# A nanobody against a Bradyrhizobium adenylate/guanylate cyclase domain

The binder covers a helical surface of its target, an adenylate/guanylate cyclase domain-containing protein from Bradyrhizobium. The patch mixes acidic, basic and hydrophobic side chains, and the binder is a 126-residue nanobody.

Target sequence: MTEQRVQRRLAAILAADVVGYSALMQRAEEATYAEFERLKRELIEPSLSRHEGRLIKTTGDGALAEFASPLAAMRCAVEIQDHLAEGSGPFKLRIGLNLGEVIVRVCPERLPWIA

Starting binder: QVQLQESGGGLVQAGGSLRLSCAASGGTFDIVRMAWFRQAPGKAREFAAGIYIYSGSTDYEDSVKGRFTISRDNAKNTMYLQMNSLKPEDTAVYYCAARTLKKIGRIRREKNYDYWGKGTQVTVSS

In silico complex, binder last:
Amino acid sequence: MTEQRVQRRLAAILAADVVGYSALMQRAEEATYAEFERLKRELIEPSLSRHEGRLIKTTGDGALAEFASPLAAMRCAVEIQDHLAEGSGPFKLRIGLNLGEVIVRVCPERLPWIA
Amino acid sequence: QVQLQESGGGLVQAGGSLRLSCAASGGTFDIVRMAWFRQAPGKAREFAAGIYIYSGSTDYEDSVKGRFTISRDNAKNTMYLQMNSLKPEDTAVYYCAARTLKKIGRIRREKNYDYWGKGTQVTVSS
Repeated sequence: MTEQRVQRRLAAILAADVVGYSALMQRAEEATYAEFERLKRELIEPSLSRHEGRLIKTTGDGALAEFASPLAAMRCAVEIQDHLAEGSGPFKLRIGLNLGEVIVRVCPERLPWIA
Repeated sequence: QVQLQESGGGLVQAGGSLRLSCAASGGTFDIVRMAWFRQAPGKAREFAAGIYIYSGSTDYEDSVKGRFTISRDNAKNTMYLQMNSLKPEDTAVYYCAARTLKKIGRIRREKNYDYWGKGTQVTVSS
């Protein structure tokens, strides 16, 4: 009989949202929606891919992504914010980083605990 | 501390090429972006080219776009600037600069770079 094995690893969660998204939508709904879709497609998703981030989900005003390393998440966040600072687009992003645990099942004689 | 050392400068005729190198040493783990700035005689130091060393994204000042190529060899902690079709206007001291995770902001502003090399002279004759 195989004993249950549980392995926990640290993972970094990047959460980005648009500052003041509701107010922007109230002023120009179609334009704001289109511009945020463009930001996701042209900046956020490529930046995640270049830093090996995995997109978990998007919301109307934001995105969540997982990284295997806190450093990779920080590098991605800095690059995204730099690009926004260079542009004259309508959006400012709030980006938060959190450490989390992920549970990985292993089939073994001993159960390693990582976090 | 991070140390940056440029090399590869020199005298070259217009239309020629040079390859600059910038070797980074010390505690480089938190460097995210490197760039070349240049200072022509009597002028302010200005951005020429930059690279995000982990993503590979590059950025070029308009006057060098298509002629200069920035790249990085991660195994050697070295950044390169391949300069082709050189013009007399490219004559300047070229500086390597590096920025860490501690700063966010415009990538062409020299105040946003934490470490600087001593510079290497490039002279393009007519």

All structures and outcomes here are computed, and none is measured. Residues are numbered sequentially along each chain, not by an antibody scheme. Each candidate is compared with the parent, the best design so far.

## Asparagine in place of Val32, arginine in place of Ile107

Q: Is this pair predicted to harm or help the complex?

A: It is predicted to help. In the binder's CDR1, Val32 only grazes target Arg75 and Val78, whereas asparagine packs against Arg75. In CDR3, Arg107 still lies against target Asp82 and Glu86, and its positive charge may suit these acids. Hydrogen bonds from its backbone to Glu86 and from binder Tyr54 to Arg75 are lost. Neither mutation can be credited alone, and both carry forward in the new parent.

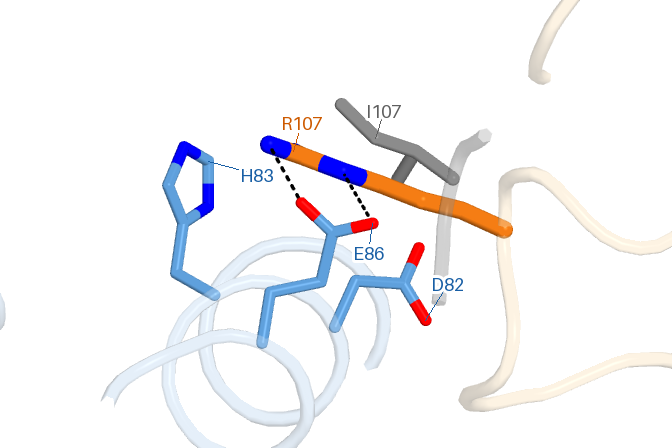
Arginine in place of Ile107 near target Asp82, His83 and Glu86, with the old side chain gray, the new one orange and target residues blue. Throughout, dashed lines are the polar contacts of just the one model drawn; some don't hold up in repeat predictions, and the text doesn't count them.

## Proline in place of Ser55, alanine in place of Gly105

Q: With these mutations, would the modelled binder hold on more firmly?

A: No, less firmly. In CDR2, proline keeps the serine's packing on target Arg50 and His51 but has no hydroxyl to bond with Glu79, a plausible cost. In CDR3, Ala105 retains the backbone hydrogen bond to target Asp82, and binder Arg106 gains contacts with Ala85 and Glu86. Either mutation could be responsible.

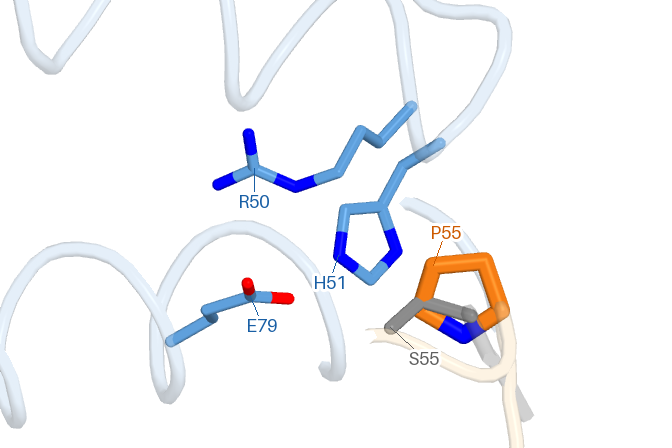
Proline in place of Ser55 near target Arg50, His51 and Glu79, with the parent laid onto the new pose.

## Leucine in place of Tyr52

Q: Does this CDR2 mutation weaken predicted binding?

A: Yes, greatly. Tyr52 packs against target Glu79 and Asp82 and hydrogen-bonds to Asp82. With leucine, the binder cannot be placed reliably. Acidic neighbours probably suit a ring bearing a hydroxyl better than a plain hydrocarbon.

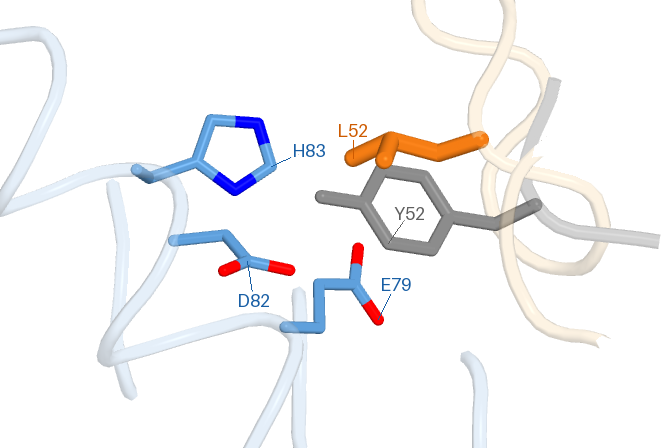
Leucine in place of Tyr52 near target Glu79, Asp82 and His83.

## Arginine in place of Gly105

Q: What is this mutation expected to do to binding?

A: It impairs it severely. The glycine's backbone hydrogen bond to target Asp82 disappears, and arginine only brushes that residue. Despite the complementary charge, a long side chain may keep the loop from approaching closely.

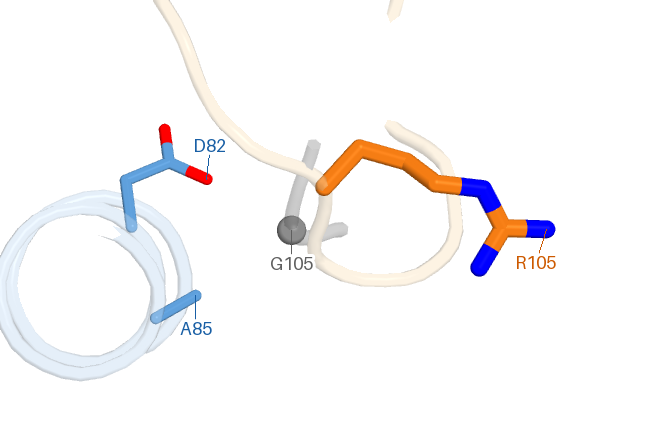
Arginine in place of Gly105 near target Asp82 and Ala85.

## Asparagine in place of Arg99, aspartate in place of Leu101

Q: Is this candidate predicted to bind less well than the parent?

A: Yes, far less well. In the parent's CDR3, Arg99 forms a salt bridge with target Asp82 and Leu101 rests on target Arg75. The candidate has no dependable pose. Removing a charge pair and making a hydrophobic contact acidic could both contribute.

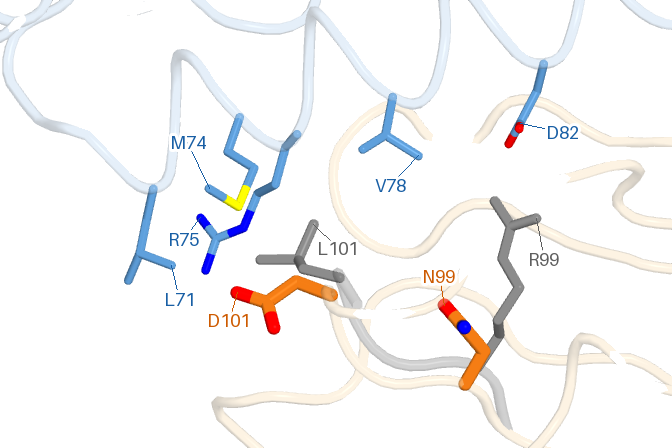
Asparagine in place of Arg99 and aspartate in place of Leu101, laid onto the parent's pose near target Leu71, Met74, Arg75, Val78 and Asp82.

## Aspartate in place of Asn32, glutamine in place of Leu101

Q: What is the computed effect on binding?

A: Decline, and a steep one. Both original residues pack on target Arg75. Now Asp32 just grazes Val78 and Gln101 scarcely reaches Met74 and Arg75, although binder Arg107 gains contact with His83. Packing around Arg75 seems to matter more than offering it an opposite charge.

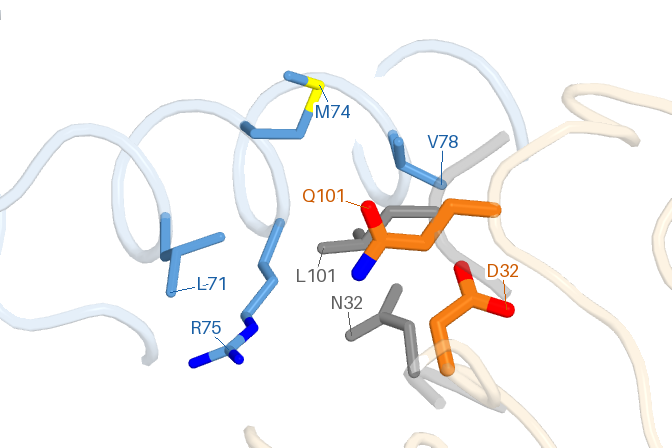
Aspartate in place of Asn32 and glutamine in place of Leu101 near target Leu71, Met74, Arg75 and Val78.

## Asparagine in place of Arg99, valine in place of Ile104

Q: Are these CDR3 mutations harmful or helpful to the modelled complex?

A: Harmful. Asn99 makes no lasting contact, while Val104 packs on target Val78 and Gln81 as isoleucine does. Binder Arg33 takes up a salt bridge with Asp82, and Arg106 gains contacts with Ala85. These may only partly replace Arg99, though the smaller valine could also cost something.

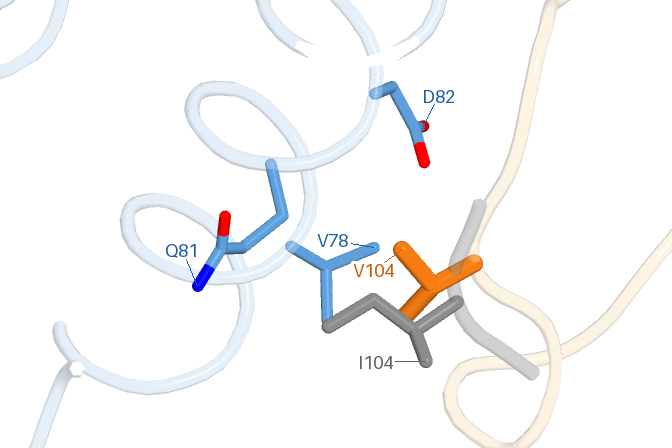
Valine in place of Ile104 near target Val78, Gln81 and Asp82.

## Histidine in place of Gly105

Q: Would this mutation give a firmer predicted hold?

A: No, a much looser one. The parent's backbone bonds to target Asp82 here, but the candidate yields no trustworthy pose. The ring is probably too bulky for so close an approach.

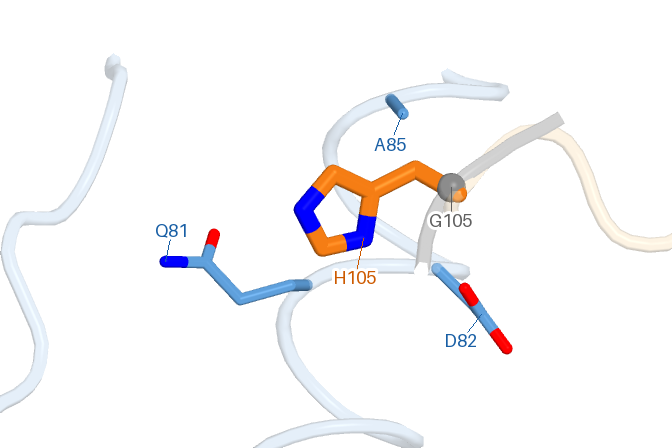
Histidine in place of Gly105 near target Gln81, Asp82 and Ala85.

## Asparagine in place of Gly105

Q: Is binding expected to weaken?

A: Yes, though less than with arginine or histidine. Asparagine keeps the backbone bond to target Asp82 and adds packing on Ala85, while binder Arg107 gains His83. These contacts do not explain the loss; the loop may need glycine's unusual backbone freedom.

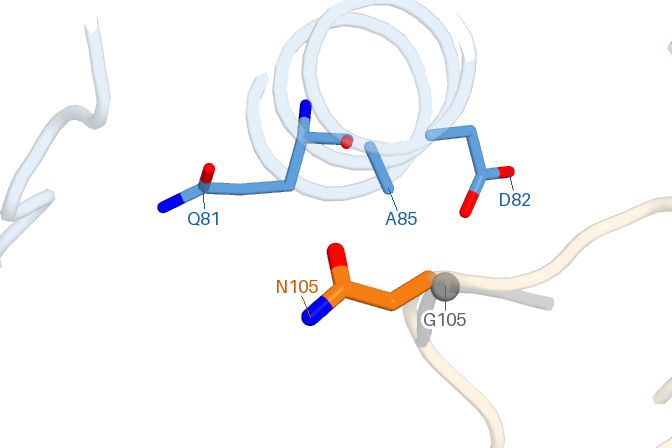
Asparagine in place of Gly105 near target Gln81, Asp82 and Ala85.

## Leucine in place of Gly105

Q: What does this mutation do to computed binding?

A: It impairs it badly. No credible pose emerges, so nothing supports the parent's backbone bond to target Asp82. Charged, aromatic and aliphatic side chains all fare poorly here, suggesting a limit on size.

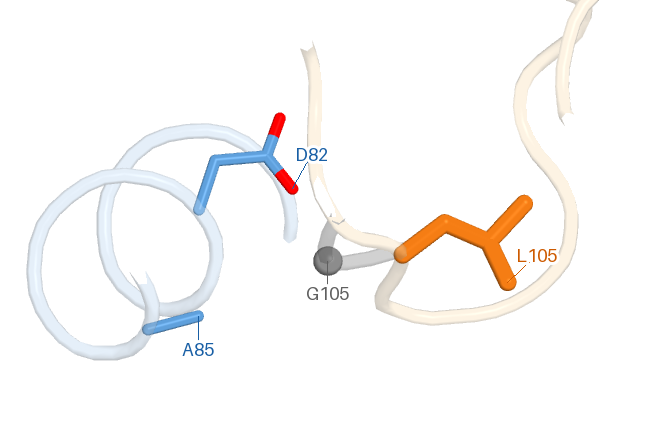
Leucine in place of Gly105, laid onto the parent's pose near target Asp82 and Ala85.

## Glutamate in place of Tyr54, histidine in place of Arg99

Q: Would this candidate be expected to bind less well than the parent?

A: Yes, much less well. In CDR2, Glu54 packs on target Arg75 as tyrosine does, and binder Phe29, Ile31 and Asn32 gain hydrogen bonds to that arginine. However, the shorter, mostly neutral His99 only brushes target Val78 and Asp82. The lost salt bridge is a likely cause, though the missing tyrosine ring may contribute.

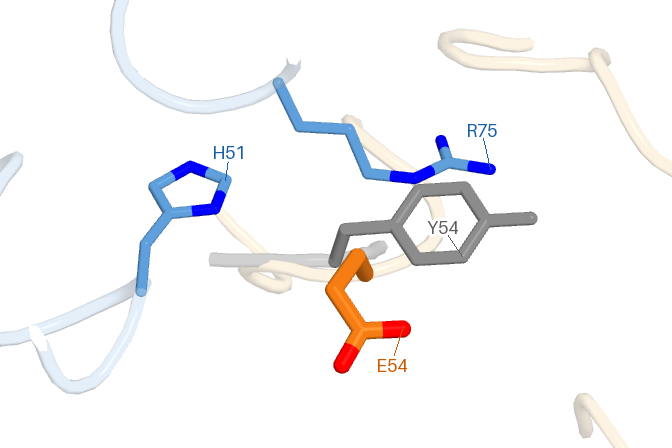
Glutamate in place of Tyr54 near target His51 and Arg75.

## Tyrosine in place of Ser57

Q: What verdict describes the predicted consequence for binding?

A: Improvement. This CDR2 serine hydrogen-bonds to target Glu79, while tyrosine instead packs against Arg50 and His83. A broad ring suits the flat groups of arginine and histidine, which probably outweighs the lost bond. Tyr57 carries forward in the new parent.

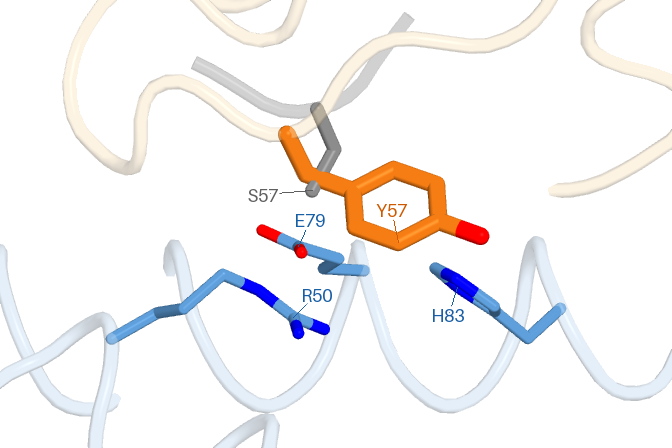
Tyrosine in place of Ser57 near target Arg50, Glu79 and His83.

## Methionine in place of Tyr52, phenylalanine in place of Tyr57

Q: Is this pair predicted to help or harm the complex?

A: To harm it greatly. The parent's tyrosines cover target Glu79, Asp82, Arg50 and His83, but the candidate cannot be positioned with confidence. Phenylalanine keeps a ring, whereas methionine loses both the ring and the hydroxyl. Given the leucine result, position 52 is the likelier cause.

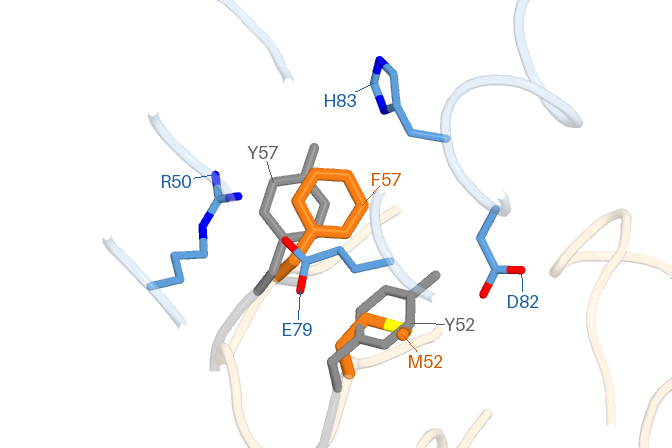
Methionine in place of Tyr52 and phenylalanine in place of Tyr57 near target Arg50, Glu79, Asp82 and His83.

## Glutamine in place of Tyr52, tyrosine in place of Arg99

Q: With both mutations, would the modelled grip be firmer?

A: No, far weaker. The parent holds target Asp82 through a hydrogen bond from Tyr52 and a salt bridge from Arg99, and the candidate has no reliable pose. Both replacements can donate hydrogen bonds, but they presumably cannot reproduce the original shapes and charge.

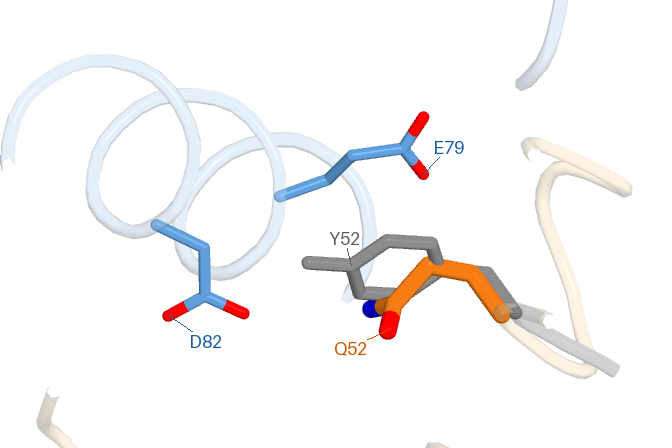
Glutamine in place of Tyr52, laid onto the parent's pose near target Glu79 and Asp82.

## Leucine in place of Ser55

Q: Does this mutation weaken computed binding?

A: Yes, sharply. Ser55 lies against target Arg50 and His51 and hydrogen-bonds to Glu79, whereas with leucine the placement becomes uncertain. Like proline, leucine lacks the hydroxyl, and it may also crowd this polar spot.

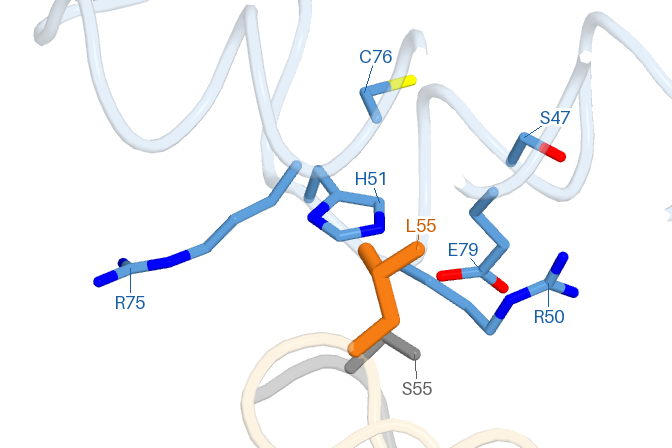
Leucine in place of Ser55, laid onto the parent's pose near target Ser47, Arg50, His51, Arg75, Cys76 and Glu79.

## What this target wants from a binder

The best design carries Asn32, Tyr57 and Arg107. It is predicted to bind far better than the starting nanobody, with moderate confidence in its interface.

Final binder: QVQLQESGGGLVQAGGSLRLSCAASGGTFDINRMAWFRQAPGKAREFAAGIYIYSGYTDYEDSVKGRFTISRDNAKNTMYLQMNSLKPEDTAVYYCAARTLKKIGRRRREKNYDYWGKGTQVTVSS

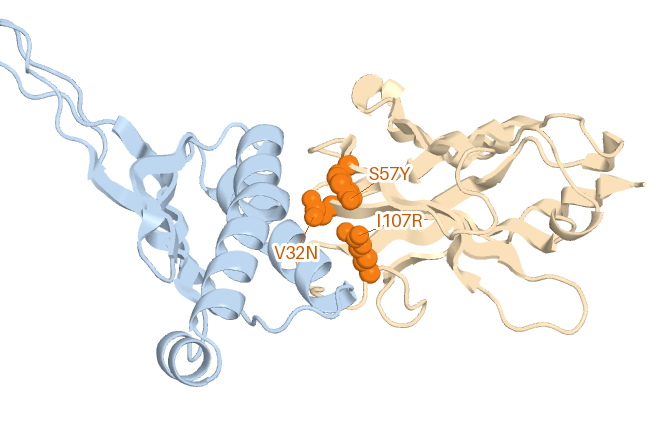
The final complex, with the target pale blue, the binder pale orange and side chains that differ from the start as orange spheres.

The predictions favor surrounding target Asp82 with a tyrosine at binder position 52, an arginine at 99 and the backbone of a glycine at 105. They also favor a small hydroxyl side chain at 55 for target Glu79 and a tyrosine ring at 57 against Arg50 and His83.

Binder Tyr54, Leu101 and Ile104 pack along target Met74, Arg75, Val78 and Gln81. Arg107 lies against Asp82, His83 and Glu86, and in the final model it hydrogen-bonds to His83 and, through its backbone, to Glu86. Evidence for these four positions, and for Asn32 and Arg99, comes only from paired mutations.

The predictions argue against any tested side chain at 105, against replacing Tyr52 and against a bulky hydrophobic residue at 55. More tentatively, they disfavor losing the positive charge at 99, making 101 polar, or placing acids at 32 or 54 near target Arg75.